# Side chains at the interface of a minibinder and a GCN5 family acetyltransferase

The starting design is a helical, 66-residue minibinder that sits with its first and fourth helices against a GCN5 family acetyltransferase from Bacillales. All structures and binding outcomes here are computed predictions, not experimental measurements.

Target sequence: MIKKIEITNKRNAENVMNIQIPSYEIEAEIIGYFDIPPLKDSIPALMHCGETFIGYYINEELSGVLSFKCEKDIIDIHRLMVHPSHFRKGIAKGLLEYIERNAMGIKTLIVSTGSKNIPAIHFYEKFGFVKTGETVINSQLSLSSFMKKIK

Starting binder: SPSRRRLTAREALRLLRSAGFRPSPEAAARIKRMSREELLAILRERPEELGLSPETVQAYLNVLEQ

Backbone model:
Amino acid sequence: MIKKIEITNKRNAENVMNIQIPSYEIEAEIIGYFDIPPLKDSIPALMHCGETFIGYYINEELSGVLSFKCEKDIIDIHRLMVHPSHFRKGIAKGLLEYIERNAMGIKTLIVSTGSKNIPAIHFYEKFGFVKTGETVINSQLSLSSFMKKIK
Amino acid sequence: SPSRRRLTAREALRLLRSAGFRPSPEAAARIKRMSREELLAILRERPEELGLSPETVQAYLNVLEQ
Repeated sequence: MIKKIEITNKRNAENVMNIQIPSYEIEAEIIGYFDIPPLKDSIPALMHCGETFIGYYINEELSGVLSFKCEKDIIDIHRLMVHPSHFRKGIAKGLLEYIERNAMGIKTLIVSTGSKNIPAIHFYEKFGFVKTGETVINSQLSLSSFMKKIK
Repeated sequence: SPSRRRLTAREALRLLRSAGFRPSPEAAARIKRMSREELLAILRERPEELGLSPETVQAYLNVLEQ
């Protein structure tokens, strides 16, 4: 059900992009700003981004994706995306639980999201993340950063 | 509560990369070895040197100059 995606495979990257675009279109609508980087990704950029990708499959269909980089004892979550047709099935929660269960030697999870993405903020807070800061990117975009210590 | 501490080049890389403002792996490796001041100088004076999109250059400038 949940497994690693070999993102350097072009077909796998295409499948991930089919999740990424509709998922981030919803985020862009929520924050009122559509010029966000995940909507401008290319397949080559995705294949070579250096992130680790985990997929949530329902009946062999990819339905959600989490990506991260690991540095020292920190997992830095880069993407958490669910296809809109699979909302409210616990997919995002399942992906985070998978990462936390398999976090050998990791002390901290970190993530950032748009400050206007209230649903995402509430989701992270309910999963035990606490806000650590806010950074202005431009006049239309600020990021709220979060962390969760794991043991 | 939000911090007003200036971000290092490595911290800015981590934050902006996680938000999708991603340099190439080669540029990221260079950024990790730079001081904040070295990165600012390149972004201000030779922005094409790192191969970043104009939008990514501006995002780094905005974050680092806070």

Binder helix 1 lies across the target's strands, with R14 and R17 reaching target E71, S18 against target H78, and L15 and A19 beside target L143. In the following loop, binder F21 meets target P37 and I137. Binder N62, V63 and Q66 follow the target strand from T135 to I137.

Each round is built on and compared with the reference, meaning the best design so far. Substitutions always refer to the binder.

## Helix 1 and the C-terminal end

Round 1 combines R14I and V63Q, and ranks far lower than the starting design. Binder R14 forms a salt bridge with target E71 and lies against target D76 and I110, while binder V63 rests on target T135. The variant cannot be placed confidently. Removing a positive charge beside acidic residues is a plausible cause, but the two substitutions are not tested separately.

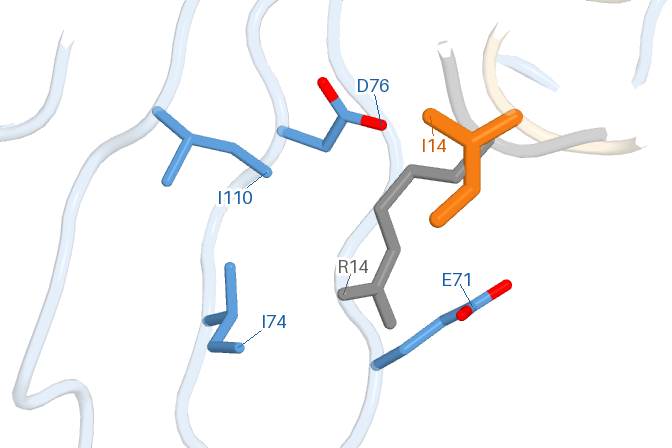
R14I laid onto the earlier design's pose, with the old side chain gray, the new one orange, and target E71, I74, D76 and I110 blue. Each close-up shows one of several predicted models, with close polar atoms joined by dashes; some don't hold up in repeat predictions, and the text doesn't count them.

Round 2, N62L, is computed to be strongly unfavorable. The asparagine touches target I137 and hydrogen-bonds to its backbone, and with leucine no reliable pose emerges. Leucine is similar in size but has no polar side-chain group, which suggests that the hydrogen bond matters.

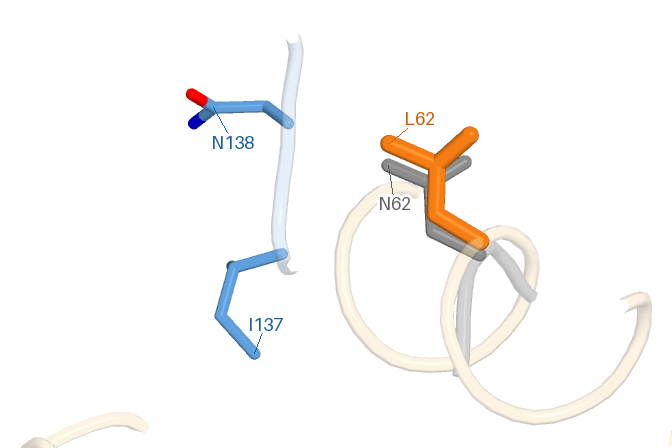
N62L beside target I137 and N138.

In round 3, L61I ranks higher and becomes the reference. Neither side chain at this helix 4 position keeps a steady contact with the target. Elsewhere, binder L16 settles against target I137, while binder N62 loses its packing there. A small adjustment within the binder is possible, but the contacts do not clearly explain the gain.

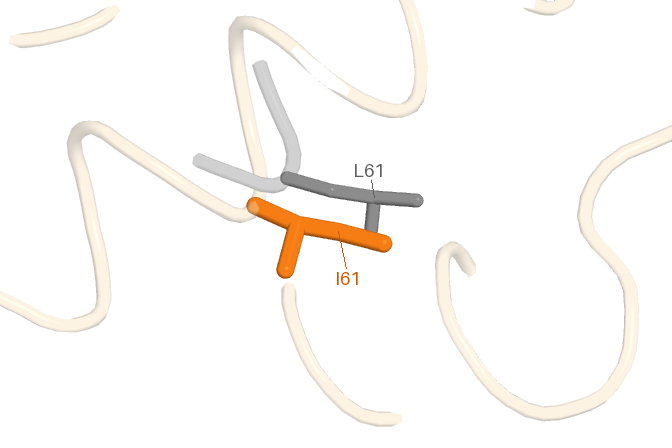
L61I, with no target residue near enough to draw.

Q66E, in round 4, ranks far below the new reference. The terminal glutamine lies against target V136 and hydrogen-bonds to its backbone, whereas glutamate holds no lasting contact. The shapes are nearly identical, so the likely problem is exchanging an amide, which can donate a hydrogen bond, for a charged carboxylate, which cannot.

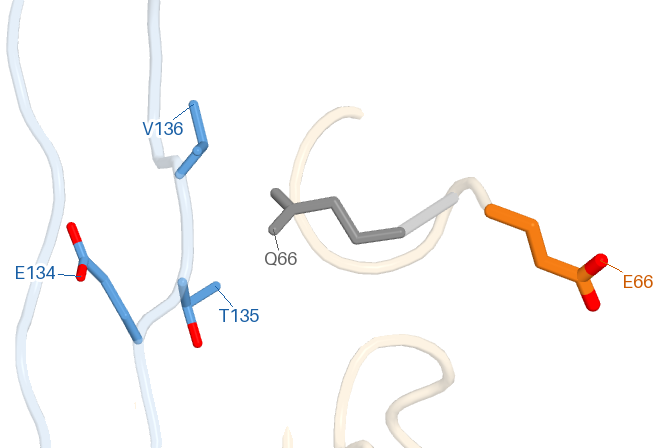
Q66E near target E134, T135 and V136.

## The loop after helix 1, and helix 4

Round 5 makes G20M, which is computed to be highly unfavorable. The loop glycine only grazes target P37, and the methionine variant has no dependable pose. There may be too little room for a side chain, or the turn out of helix 1 may need glycine's unusual backbone freedom.

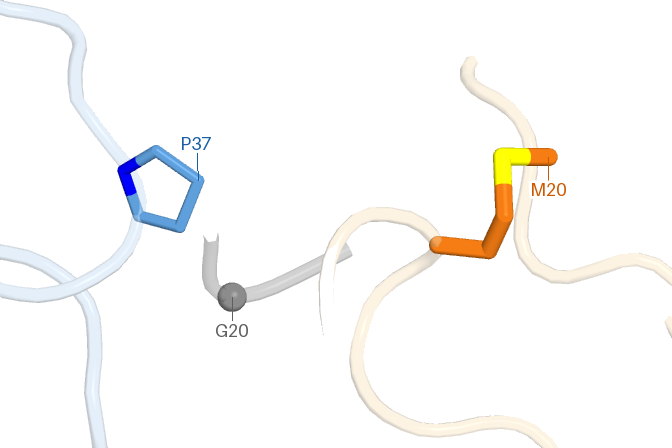
G20M laid onto the earlier design's pose, next to target P37.

With E55A, round 6 ranks lower. This helix 4 glutamate forms a salt bridge with target K40, although it also sits near the like charge of target D35. Alanine makes no steady contact, so the lost attraction appears to outweigh any relief from repulsion.

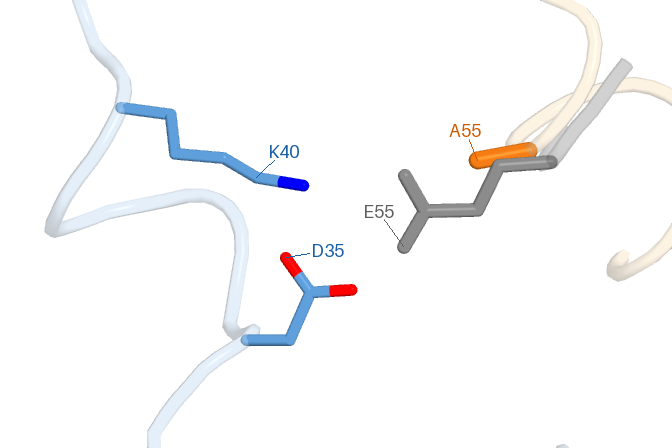
E55A with target D35 and K40.

Round 7 pairs V63I with Q66N and ranks much lower. In the reference these positions meet target T135 and V136, but the variant's placement is uncertain. Isoleucine adds bulk, and asparagine keeps the amide on a shorter arm that may not reach the target backbone. Either or both could be responsible.

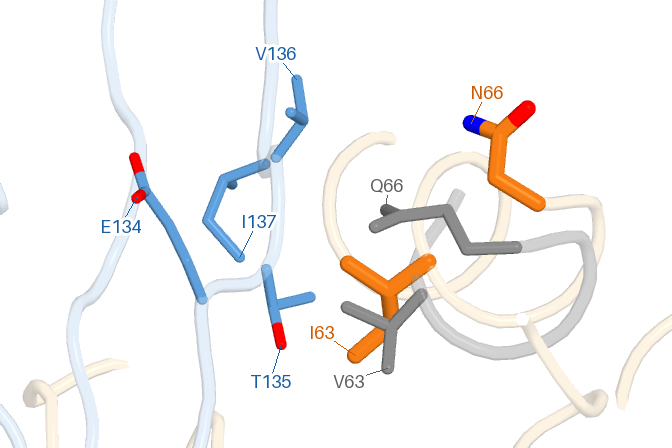
V63I and Q66N along target E134 to I137.

Round 8's F21E is computed to be unfavorable. Phenylalanine sits against target P37 and I137, while glutamate merely brushes target K40. The pose shifts: binder R14 and R17 form salt bridges with target D76, and R17 leaves target K69 and E71 and hydrogen-bonds to the backbone of target I77. These new polar contacts apparently do not make up for losing a ring on a nonpolar surface.

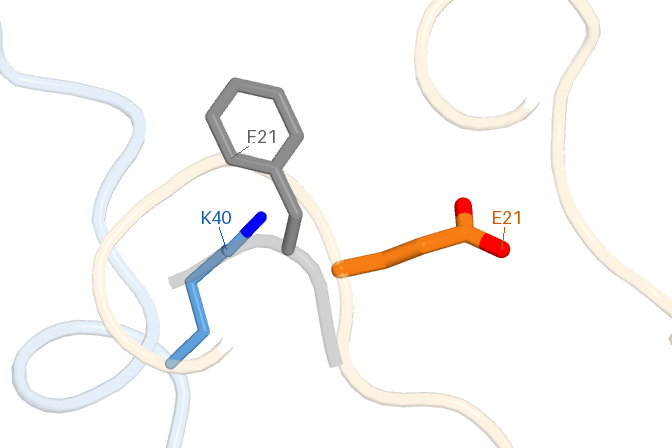
F21E near target K40, with the old binder laid onto the new pose.

## The face of helix 1 and the surrounding scaffold

In round 9, L15M ranks far lower. The helix 1 leucine fits against target T135 and L143, and the methionine variant cannot be docked with confidence. Both side chains are hydrophobic, so this spot may prefer a compact, branched one to a longer, flexible one.

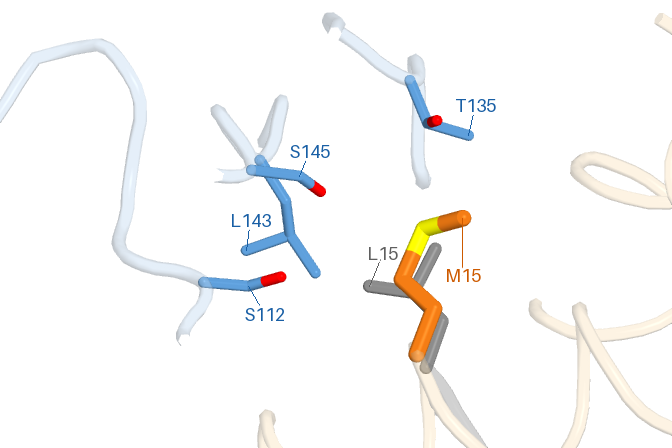
L15M among target S112, T135, L143 and S145.

Round 10 brings P2D and L16F together, and the pair is computed to be very unfavorable. Binder P2, in the N-terminal loop, has only a glancing contact with target T132, while binder L16 leans on target I137. No trustworthy pose remains. Crowding by the larger ring is conceivable, though its effect cannot be separated from that of the new aspartate.

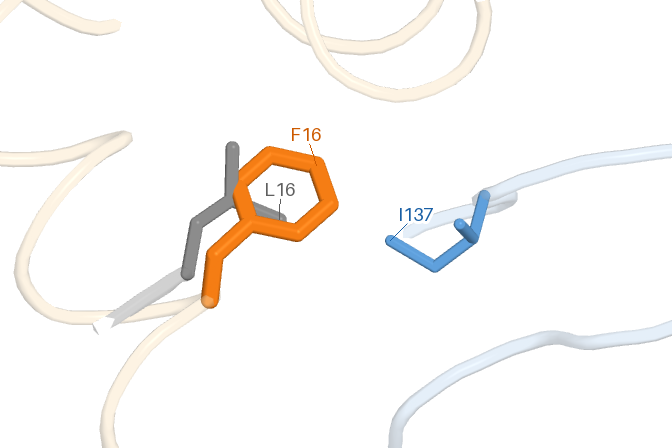
L16F beside target I137.

A19Y, in round 11, ranks far higher and joins L61I in the reference. At the end of helix 1, alanine only skims target P37, P38 and L143. Tyrosine nestles against target I36, P37, L141 and L143 and hydrogen-bonds to target E27, although binder R14 loses its packing against target D76. The ring seems to fill a hydrophobic pocket that alanine leaves mostly empty, with a polar partner available for its hydroxyl.

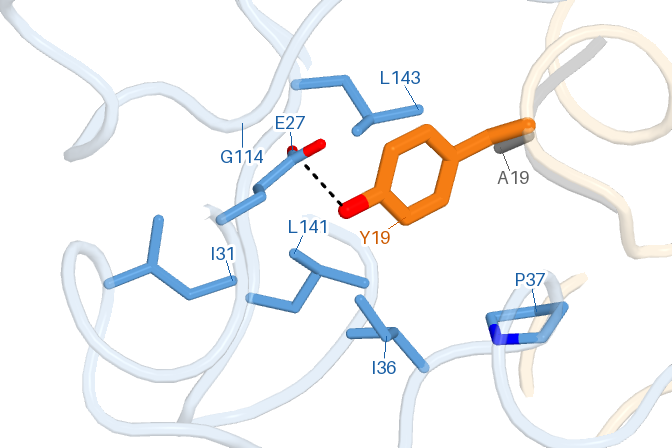
A19Y with target residues including E27, I36, P37, L141 and L143.

Round 12, S35T with G51D, ranks about the same, and neither is kept. Both are loop positions with no steady target contact before or after, consistent with the lack of effect.

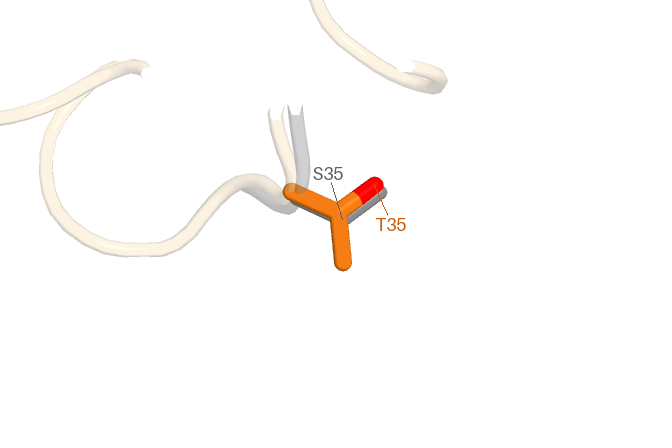
S35T, with no target residue in drawing range.

In round 13, I42Q is computed to be roughly neutral and is not carried forward. Neither residue at this helix 3 position engages the target, and the modelled complex seems to tolerate the added polarity.

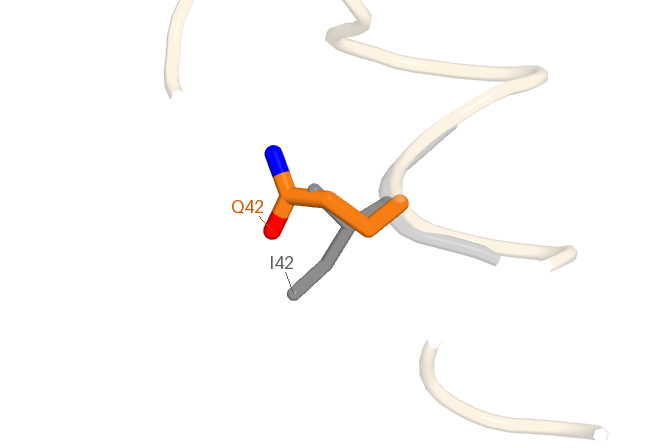
I42Q, with no target residue close enough to show.

Round 14 introduces A59K and ranks much lower. On helix 4, alanine lightly touches target I137, and lysine makes fuller contact with it. However, binder F21 loses target I137, binder Y19 loses target P37, and binder R17 no longer rests on target K69. The long, charged side chain probably gains its contact by disturbing better ones.

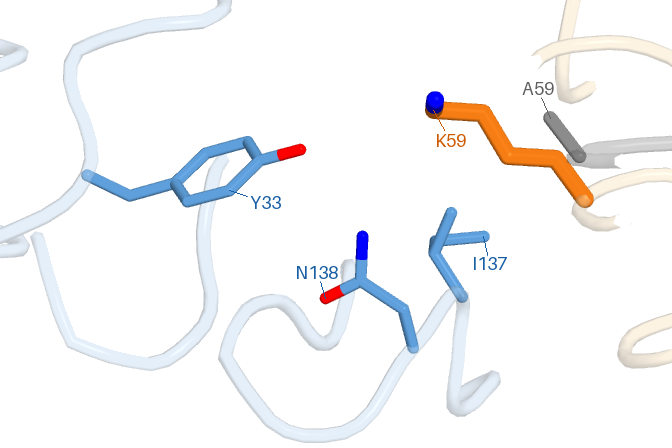
A59K near target Y33, I137 and N138.

## Helix 1 and the binder's loops

L15I and F21Y, in round 15, rank about level with the reference, which stays unchanged. Isoleucine keeps target T135 but loses target L143. Tyrosine keeps target P37 and I137 but lacks the contact with target L141 that phenylalanine makes in this reference. The pair may preserve enough branched and aromatic character, though opposing effects could also cancel.

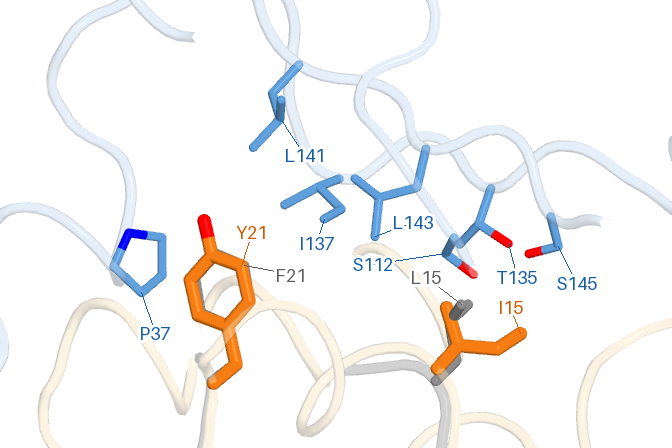
L15I and F21Y with target residues including P37, T135, I137, L141 and L143.

Round 16 tests S35T alone and leaves the ranking essentially unchanged, so serine stays. As in round 12, neither of these small polar side chains holds a contact with the target.

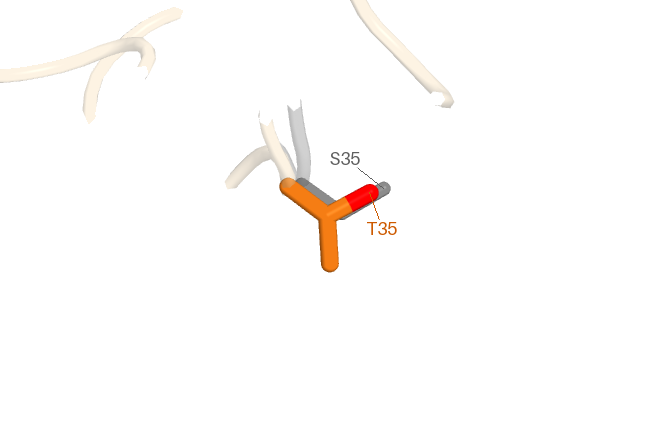
S35T, with no target residue near enough to appear.

Round 17 combines L7K and P23V, is computed to be favorable, and adds both to the reference. In the loop before helix 1, leucine makes no steady contact, whereas lysine lies against target T135 and hydrogen-bonds to it. Binder position 23 has no lasting target contact either way. Binder R14 regains target D76, binder R17 loses its packing against target K69 and its salt bridge to target E71, and binder F21 loses target L141. The new hydrogen bond is an attractive explanation, but replacing a loop proline could also contribute.

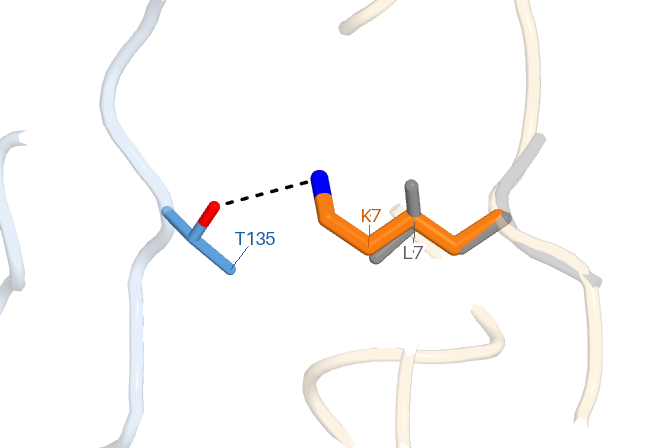
L7K beside target T135.

With Y19E, round 18 ranks far lower. Glutamate touches target S112 and L143 but gives up target I36, P37 and L141 and the hydrogen bond to target E27. Binder L16 also loses target I137. A negative charge is probably a poor match for a largely nonpolar pocket that already has a glutamate beside it.

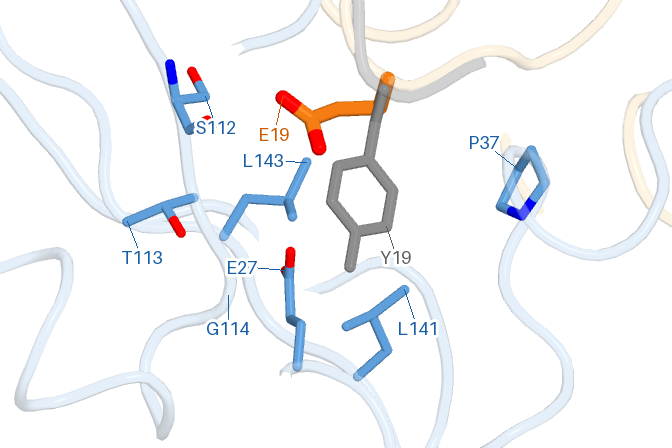
Y19E with target residues including E27, P37, S112, L141 and L143.

Round 19, L15I with F21L, ranks lower. Isoleucine again retains only target T135, and leucine keeps target P37 but not I137. Binder K7 loses its hydrogen bond to target T135, while binder R14 and L16 lose their packing against target D76 and I137, respectively. Since L15I is tolerated alongside F21Y, losing the aromatic ring is the likelier cause, although the two rounds use different references.

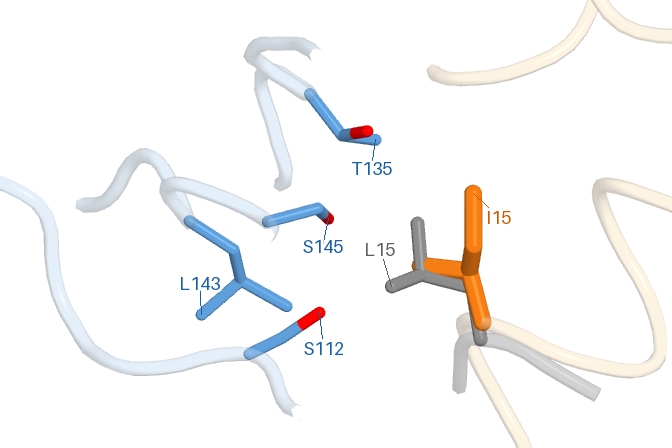
L15I among target S112, T135, L143 and S145.

## The interface as a whole

The best design comes from round 17 and carries L7K, A19Y, P23V and L61I. It ranks far higher than the start, and its interface is predicted with confidence.

Final binder: SPSRRRKTAREALRLLRSYGFRVSPEAAARIKRMSREELLAILRERPEELGLSPETVQAYINVLEQ

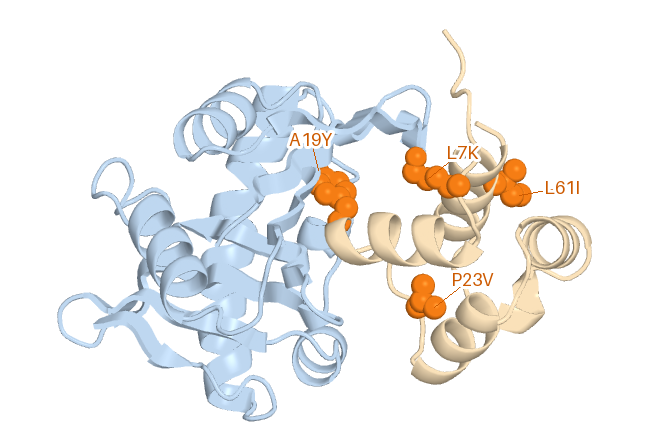
The final complex, with the target pale blue, the binder pale orange, and the side chains that differ from the start as orange spheres.

The predictions favor a binder that covers the nonpolar surface formed by target I36, P37, I137, L141 and L143. The clearest gain is tyrosine at binder position 19, which combines ring packing with a hydrogen bond to target E27. Around it, the favored arrangement is an aromatic ring at binder position 21, leucines at 15 and 16, and small residues at 20 and 59.

Polar contacts surround this center. The predictions favor keeping the amides of binder N62 and Q66 on the backbone of target I137 and V136, and binder E55 paired with target K40. The final model also places binder K7 and V63 on target T135, and pairs binder R10, R14 and R22 with target E71, D76 and D41, respectively, though none of these is tested alone. Isoleucine at binder position 61 is favored without any steady target contact.

For predicted binding, the things to avoid are a negative charge at binder position 19 or 21, long side chains at 15, 20 or 59, and replacements that remove the hydrogen bonds to the target backbone, even when they look conservative in size or shape.